The target was a RapZ C-terminal domain-containing protein from Bacteroidota, possibly a single domain of it: MHSKDTIESKNNLVVRIFSFSYKKGIPSDESGNGGGYIFDCRSTHNPGRYEPYKQLTGLDQPVIDFLENDGEILIFLEHVFALADVHVSRYMERGFTSLMFSFGCTGGQHRSVYSAQHLAEHLHKKFGIAVILEHREQGIRQTFAAQY

The starting binder was a nanobody: EVQLVESGGGVVQPGGSLRLSCAASGFTISEDIMYWYRQAAGIERELIASIDEDGNGGYVDSVKGRFTISRDNSENTMYLQMNSLRAEDTGLYYCAKRNKQYDRDTGTLRFGLYWGQGTLVTVSS

The two are predicted to dock like this:
């Protein structure tokens, strides 16, 4: 007999999150687990069309402000967060150790970086799990240590 | 200590020109991206121009062709030359610098903004 509200899994899950450029290809899952999601952010408004943002990334406040004032990416991420929450919750309950999320856009610079960063912060804050975040085009890696 | 001090604001008639200055201290102005923002009454600050480490400027459409961002590295000062001014250009003008924000406890990295105090530009007859 299984119950939704029984034992929470031990916190051994590591979530890996990537931002990438479709010009360079989708990141592979080096864990071999094979689970997770690839999200295409190109359906949302591209700040990279405008001169002041071309040299910036989704980690820069001006790009963040643009995306949040525009709002399309927020609607997109609302649904991404809902899927991710359910998946992470089940993986923690079942004791899985690896889960991968990837976010792509054409340049891998604005929308994908914003999305990956905010999912990483969201999952770490909500679940206290370890998150490894890699912004591939920027060469930036951030590690969110598990909270026990 | 990082400081950004804007100057050069004032009252000007439509069609006129002003040059704003942003004197920087506590960092080297050419080491990172710098910005001009403006804020009209009752409106959020809006980005209007940027200048990168190589000195290349970028502009929003509403000011392109009328405004020029530049810098003088020997004086550690950024400028905004504003020509063909219009009533809608009235507002507070802020310079800003990129500000790396790292949270040691969570490992998060973000590039925020460090702001000057602003200089007022009024375009009116």
């Amino acid at each position: 007999m299984h119950s939704k509200d029984t034992i929470e899994s031990k916190n051994n899950l590591v979530v890996r999150i990537f931002s990438f450029s479709y010009k360079k290809g989708i990141p592979s899952d080096e864990s071999g687990n094979g689970g997770g999601y690839i999200f295409d952010c190109r359906s949302t408004h591209n700040p990279g069309r405008y001169e002041p943002y071309k040299q910036l990334t989704g980690l820069d406040q001006p790009v963040i402000d643009f995306l949040e004032n525009d709002g399309e990416i927020l609607i997109f991420l609302e649904h991404v967060f809902a899927l991710a929450d359910v998946h992470v919750s089940r993986y923690m309950e079942r004791g899985f150790t690896s889960l991968m999320f990837s976010f792509g856009c054409t340049g891998g610079q604005h929308r994908s970086v914003y999305s990956a960063q905010h999912l990483a912060e969201h999952l770490h804050k909500k679940f206290g799990i370890a998150v490894i975040l890699e912004h591939r085009e920027q060469g930036i890696r951030q590690t969110f240590a598990a909270q026990y | 200590e990082v400081q950004l001090v804007e100057s050069g604001g004032g009252v000007v008639q439509p069609g006129g020109s002003l040059r704003l200055s942003c004197a920087a201290s506590g960092f080297t102005i050419s080491e990172d991206i710098m910005y001009w923002y403006r804020q009209a009454a009752g409106i959020e600050r809006e980005l209007i121009a940027s200048i990168d480490e190589d000195g290349n400027g970028g502009y929003v459409d509403s000011v392109k062709g009328r405004f020029t961002i530049s810098r003088d590295n020997s004086e550690n000062t950024m400028y905004l030359q504003m020509n063909s001014l219009r009533a809608e250009d009235t507002g507070l003008y802020y310079c800003a610098k990129r500000n790396k924000q790292y949270d040691r406890d969570t490992g998060t990295l973000r590039f925020g903004l460090y702001w000057g105090q602003g200089t007022l530009v009024t375009v009116s007859s």

The site took in the target's helices and loops from Tyr50 to Ile64, a helical face around Glu121, and a strand from Ile140 to Phe144. The nanobody met it with all three CDRs and some framework. Numbering is sequential along each chain and follows no antibody scheme. Nothing was measured at the bench; the structures and all effects on binding were computed.

The first candidate, Leu109Tyr in CDR3, was predicted to destabilize the complex severely. The leucine had rested against target Ile140 and made a backbone hydrogen bond to Gln142. With tyrosine the binder could not be placed reliably, perhaps because the ring was too large for that spot.

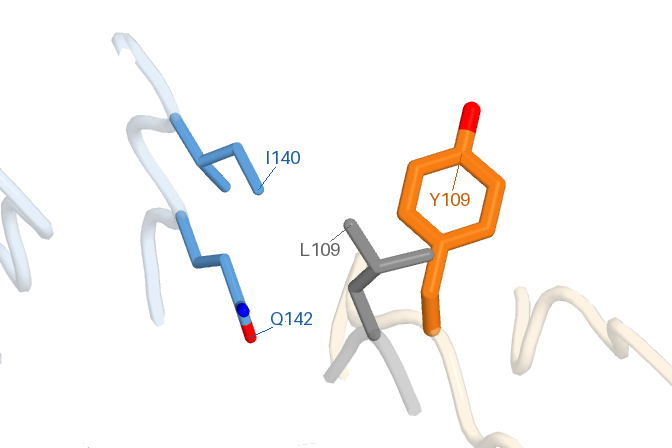
Leu109Tyr by target Ile140 and Gln142, with the old side chain gray, the new one orange and target residues blue. The close-ups each come from a single predicted structure, whose polar contacts are dashed; some don't hold up in repeat predictions, and the text doesn't count them.

With Gly58Pro in CDR2, predicted affinity was far lower. The glycine had only grazed target Glu51 and Pro52, and the mutant gave no trustworthy pose. Proline adds bulk and restricts the backbone, and either could have been responsible.

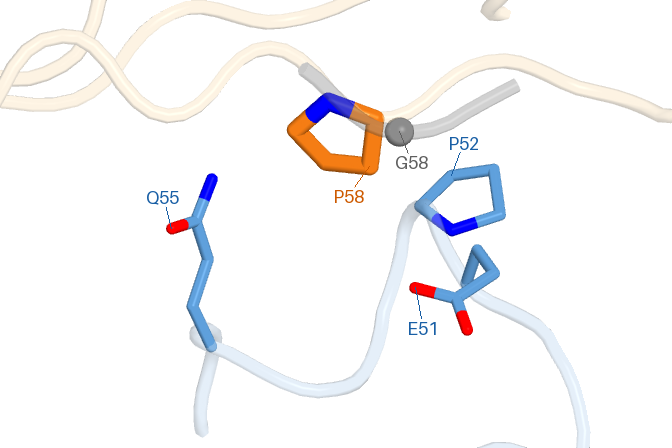
Gly58Pro with target Glu51, Pro52 and Gln55.

Thr106Ile in CDR3 lowered predicted affinity. The threonine had brushed target Thr143 and Phe144, and the mutant's placement was uncertain, so the contacts offered little explanation.

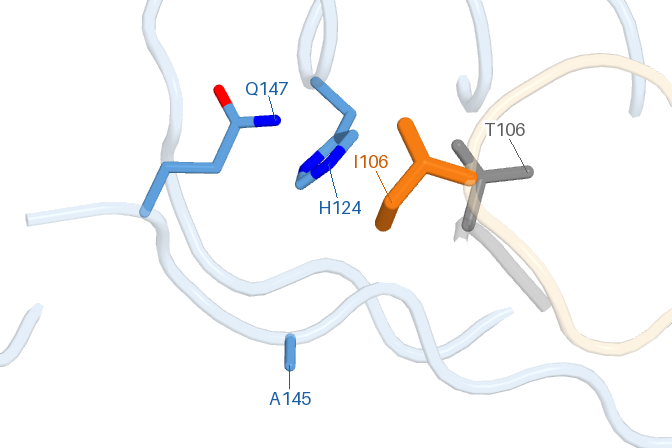
Thr106Ile with target His124, Ala145 and Gln147.

Tyr59His in CDR2 was predicted to stabilize the complex greatly, and this candidate became the incumbent. Histidine kept the tyrosine's backbone hydrogen bond to target Glu51, while binder Ser50 gained a hydrogen bond to the backbone of target Pro52. The smaller ring may have helped indirectly, by letting CDR2 settle against this helix.

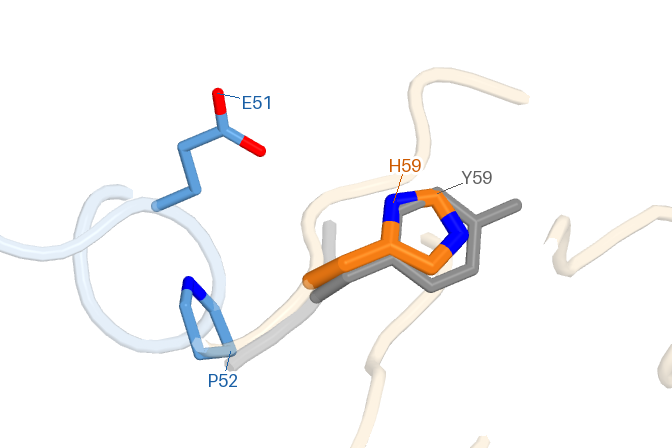
Tyr59His beside target Glu51 and Pro52.

Against the new incumbent, Thr106Lys had lower predicted affinity. The threonine's glancing contact with target Phe144 gave way to a lysine with no steady partner, and CDR3 contacts shifted. Binder Thr108 picked up target His118, Leu109 gained a backbone hydrogen bond to Glu121, and Arg110 traded its salt bridge with Glu121 for a hydrogen bond to Gln61. Binder Phe111 lost its main-chain bond to target Gln61, and Leu113 came off Pro62. The losses apparently outweighed the gains.

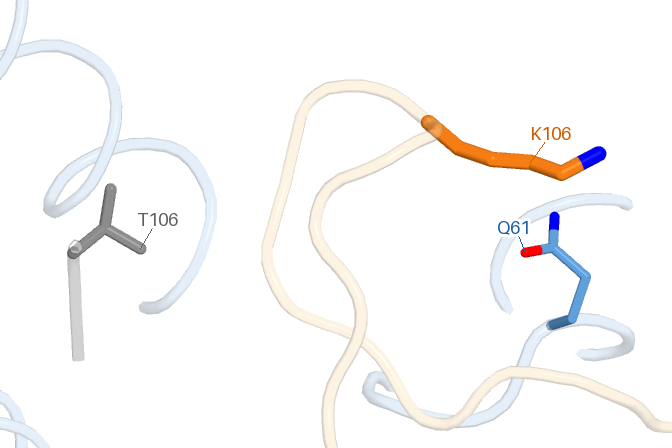
Thr106Lys with target Gln61, the old binder laid onto the new pose.

Phe111Tyr in CDR3 left predicted affinity essentially unchanged and was not kept. Both residues lay against target Leu59 and Asp60 and paired their backbone with that of Leu59 and Gln61. The added hydroxyl seemed to be tolerated without contributing.

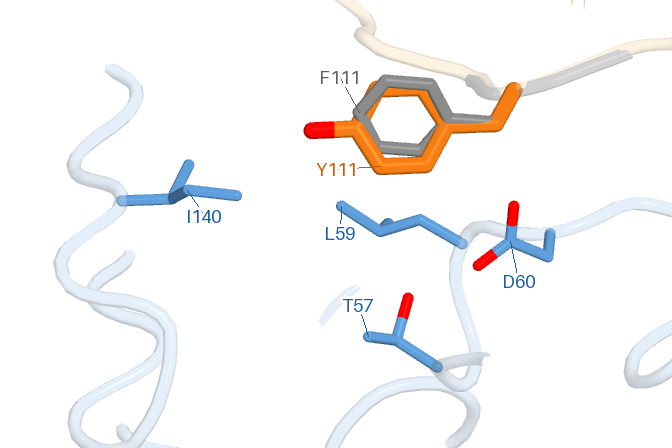
Phe111Tyr among target Thr57, Leu59, Asp60 and Ile140.

For Asp52Thr in CDR2, predicted affinity was about the same, and the incumbent stood. Threonine leaned on target Gln55 as aspartate had, suggesting that simply removing the charge did little.

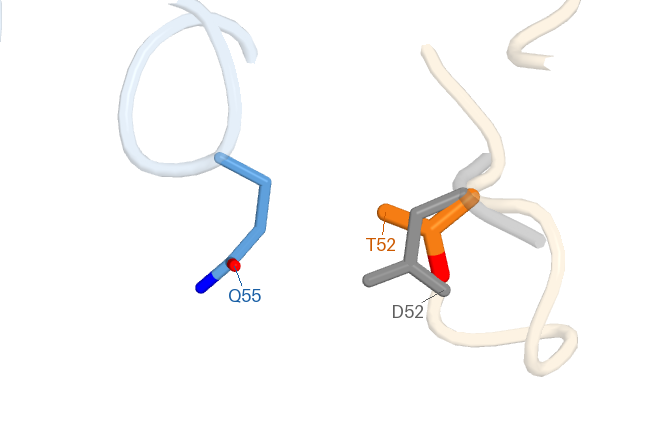
Asp52Thr next to target Gln55.

Ser50Glu, also in CDR2, was predicted to destabilize the complex badly. The serine had sat against target Pro52 and hydrogen-bonded to its backbone, whereas the mutant had no dependable pose. Glutamate is longer and, when charged, cannot donate a hydrogen bond to a carbonyl, which probably made it a poor fit.

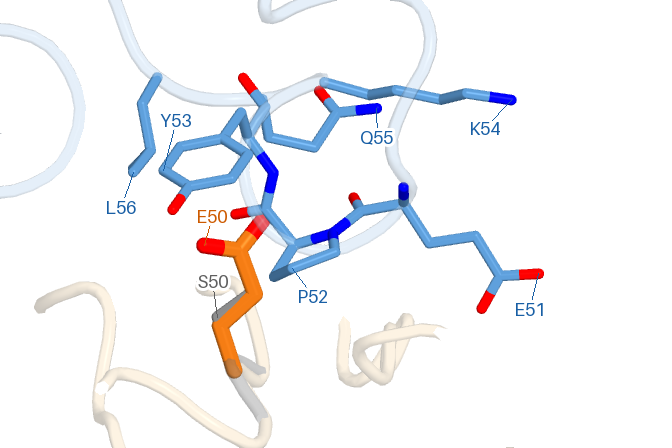
Ser50Glu laid onto the earlier design's pose, with target Glu51 through Leu56.

Leu113Phe in CDR3 sent predicted affinity far lower. The leucine had nestled against target Gln61 and Pro62. No convincing arrangement emerged for phenylalanine, whose broad, rigid ring may not have fitted the same space.

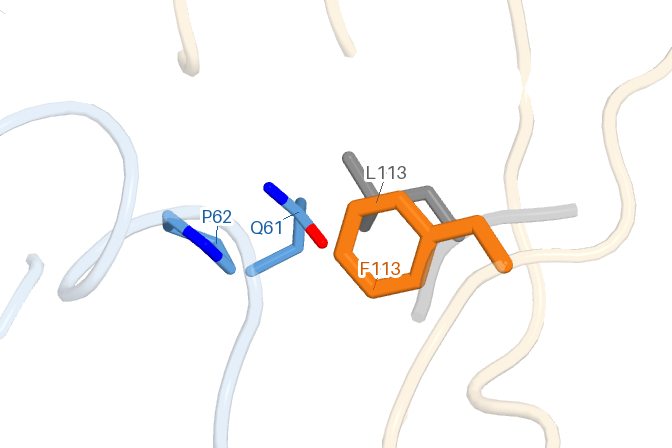
Leu113Phe with target Gln61 and Pro62.

Gly58Ser was predicted to be strongly destabilizing. Serine pressed on target Glu51 and Pro52, which glycine had merely skimmed. However, binder Ser50 lost both its packing and its hydrogen bond with Pro52, and His59 lost its backbone bond to Glu51. Taken with the proline result, this suggested that even a small side chain here disturbed the seating of CDR2.

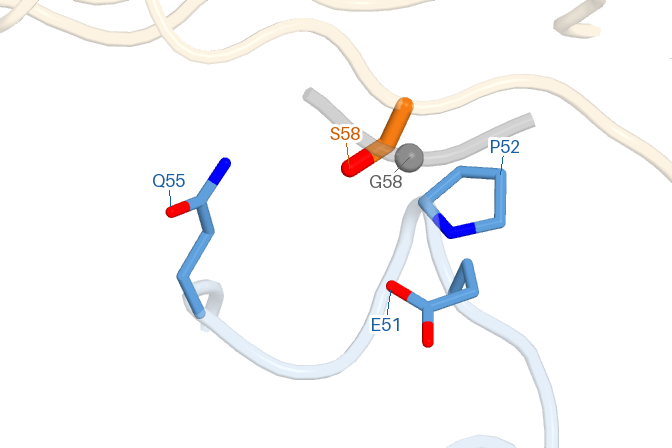
Gly58Ser near target Glu51, Pro52 and Gln55.

Predicted affinity was higher with Thr108Ser in CDR3, which was carried forward. In the incumbent, the threonine had rested on target Glu121. Serine kept that contact, added packing against Phe144, and hydrogen-bonded to Gln117 and Glu121. Shedding the methyl group presumably freed the hydroxyl to face these polar side chains.

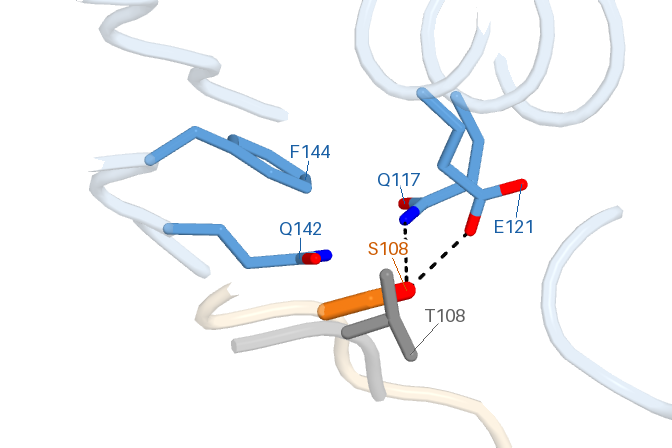
Thr108Ser among target Gln117, Glu121, Gln142 and Phe144.

One residue away, Gly107Pro gave much lower predicted affinity. The glycine had lightly touched target Gln142, Thr143 and Phe144, and the mutant could not be positioned with confidence. The loop may have needed a backbone shape that proline cannot adopt.

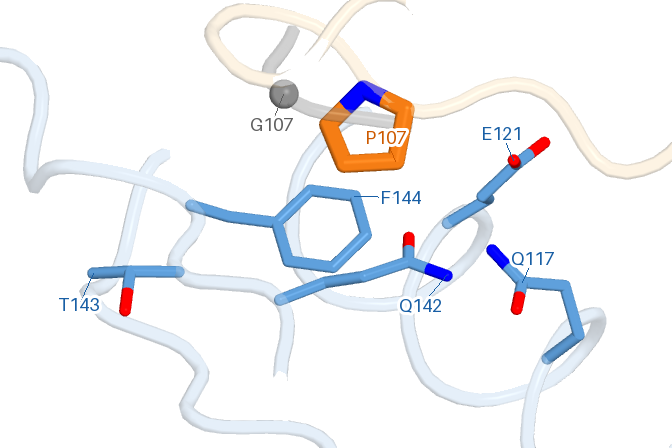
Gly107Pro with target Gln117, Glu121 and Gln142 through Phe144.

Asp52Val was predicted to stabilize the complex and joined the incumbent. Valine lay against target Gln55 just as aspartate had, so no new contact explained the gain. Since the similarly shaped threonine had been neutral, a fully nonpolar side chain may have better suited the glutamine's aliphatic portion, though threonine was tried before Ser108 was present.

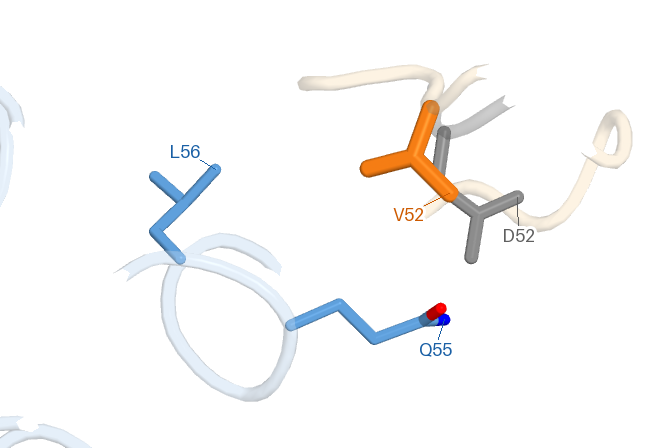
Asp52Val beside target Gln55 and Leu56.

Ile29Val in CDR1 made no appreciable difference to predicted affinity and was dropped. Neither residue engaged the target consistently. A hydrogen bond appeared between binder Arg110 and target His118, without evident benefit.

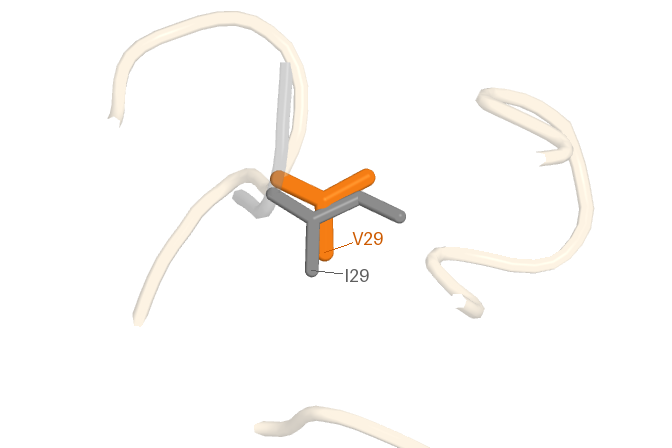
Ile29Val, with no target residue near enough to draw.

Tyr102Ile in CDR3 raised predicted affinity and was retained. Neither side chain had a lasting contact with the target, so the interface did not account for the result. An effect on the loop's own conformation was one possibility.

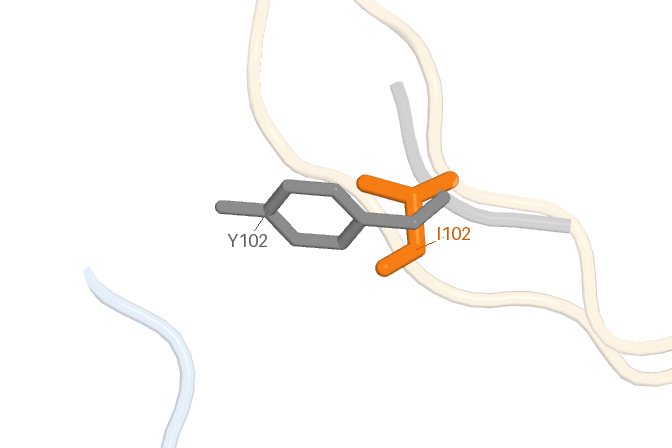
Tyr102Ile, with no target residue within drawing range.

With His59Ile, predicted affinity held about level, and histidine stayed. By then the histidine made only marginal contact with target Glu51 and Pro52, as did isoleucine. The earlier gain here may therefore have owed more to removing tyrosine than to any chemistry peculiar to histidine.

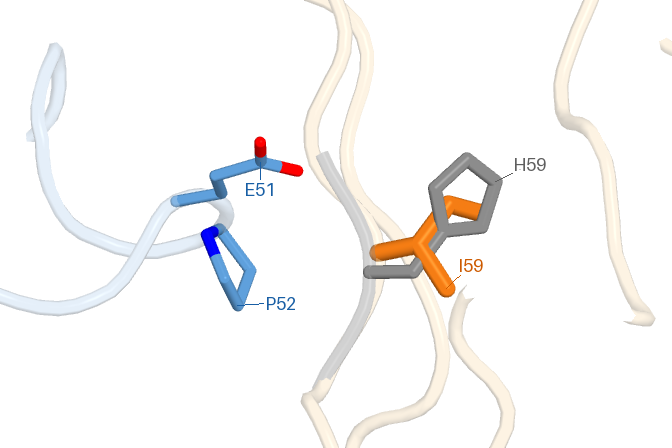
His59Ile beside target Glu51 and Pro52.

The best design overall was Asp52Val/Tyr59His/Tyr102Ile/Thr108Ser, with a confidently modelled interface and far higher predicted affinity than the start: EVQLVESGGGVVQPGGSLRLSCAASGFTISEDIMYWYRQAAGIERELIASIVEDGNGGHVDSVKGRFTISRDNSENTMYLQMNSLRAEDTGLYYCAKRNKQIDRDTGSLRFGLYWGQGTLVTVSS

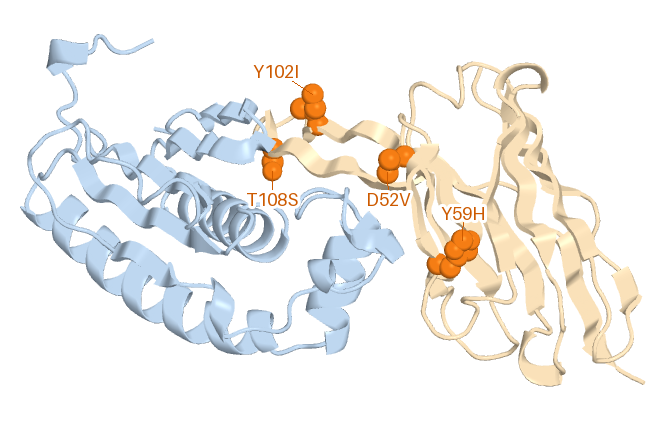
The whole final complex, with the target pale blue, the binder pale orange and side chains that differ from the start as orange spheres.

Along target Glu51 to Leu56, the predictions favored a close-fitting CDR2: glycine at binder position 58, a small hydrogen-bond donor at 50, valine at 52, and histidine or isoleucine rather than tyrosine at 59. Around these, binder Ile33, Tyr35 and Leu47 covered target Pro52, Tyr53, Leu56 and Pro62, while binder Lys64 and Arg98 formed salt bridges with target Glu51 and Asp60, respectively. None of those supporting residues was varied.

In CDR3, they favored serine at 108 to reach target Gln117 and Glu121, leucines at 109 and 113 against target Ile140 and Pro62, and phenylalanine or tyrosine at 111, its backbone paired with target Leu59 and Gln61. Threonine was preferred at 106, and isoleucine at 102, away from the interface. The changes they advised against were aromatic rings in place of the two leucines, proline at 58 or 107, even serine at 58, glutamate at 50, and isoleucine or lysine at 106.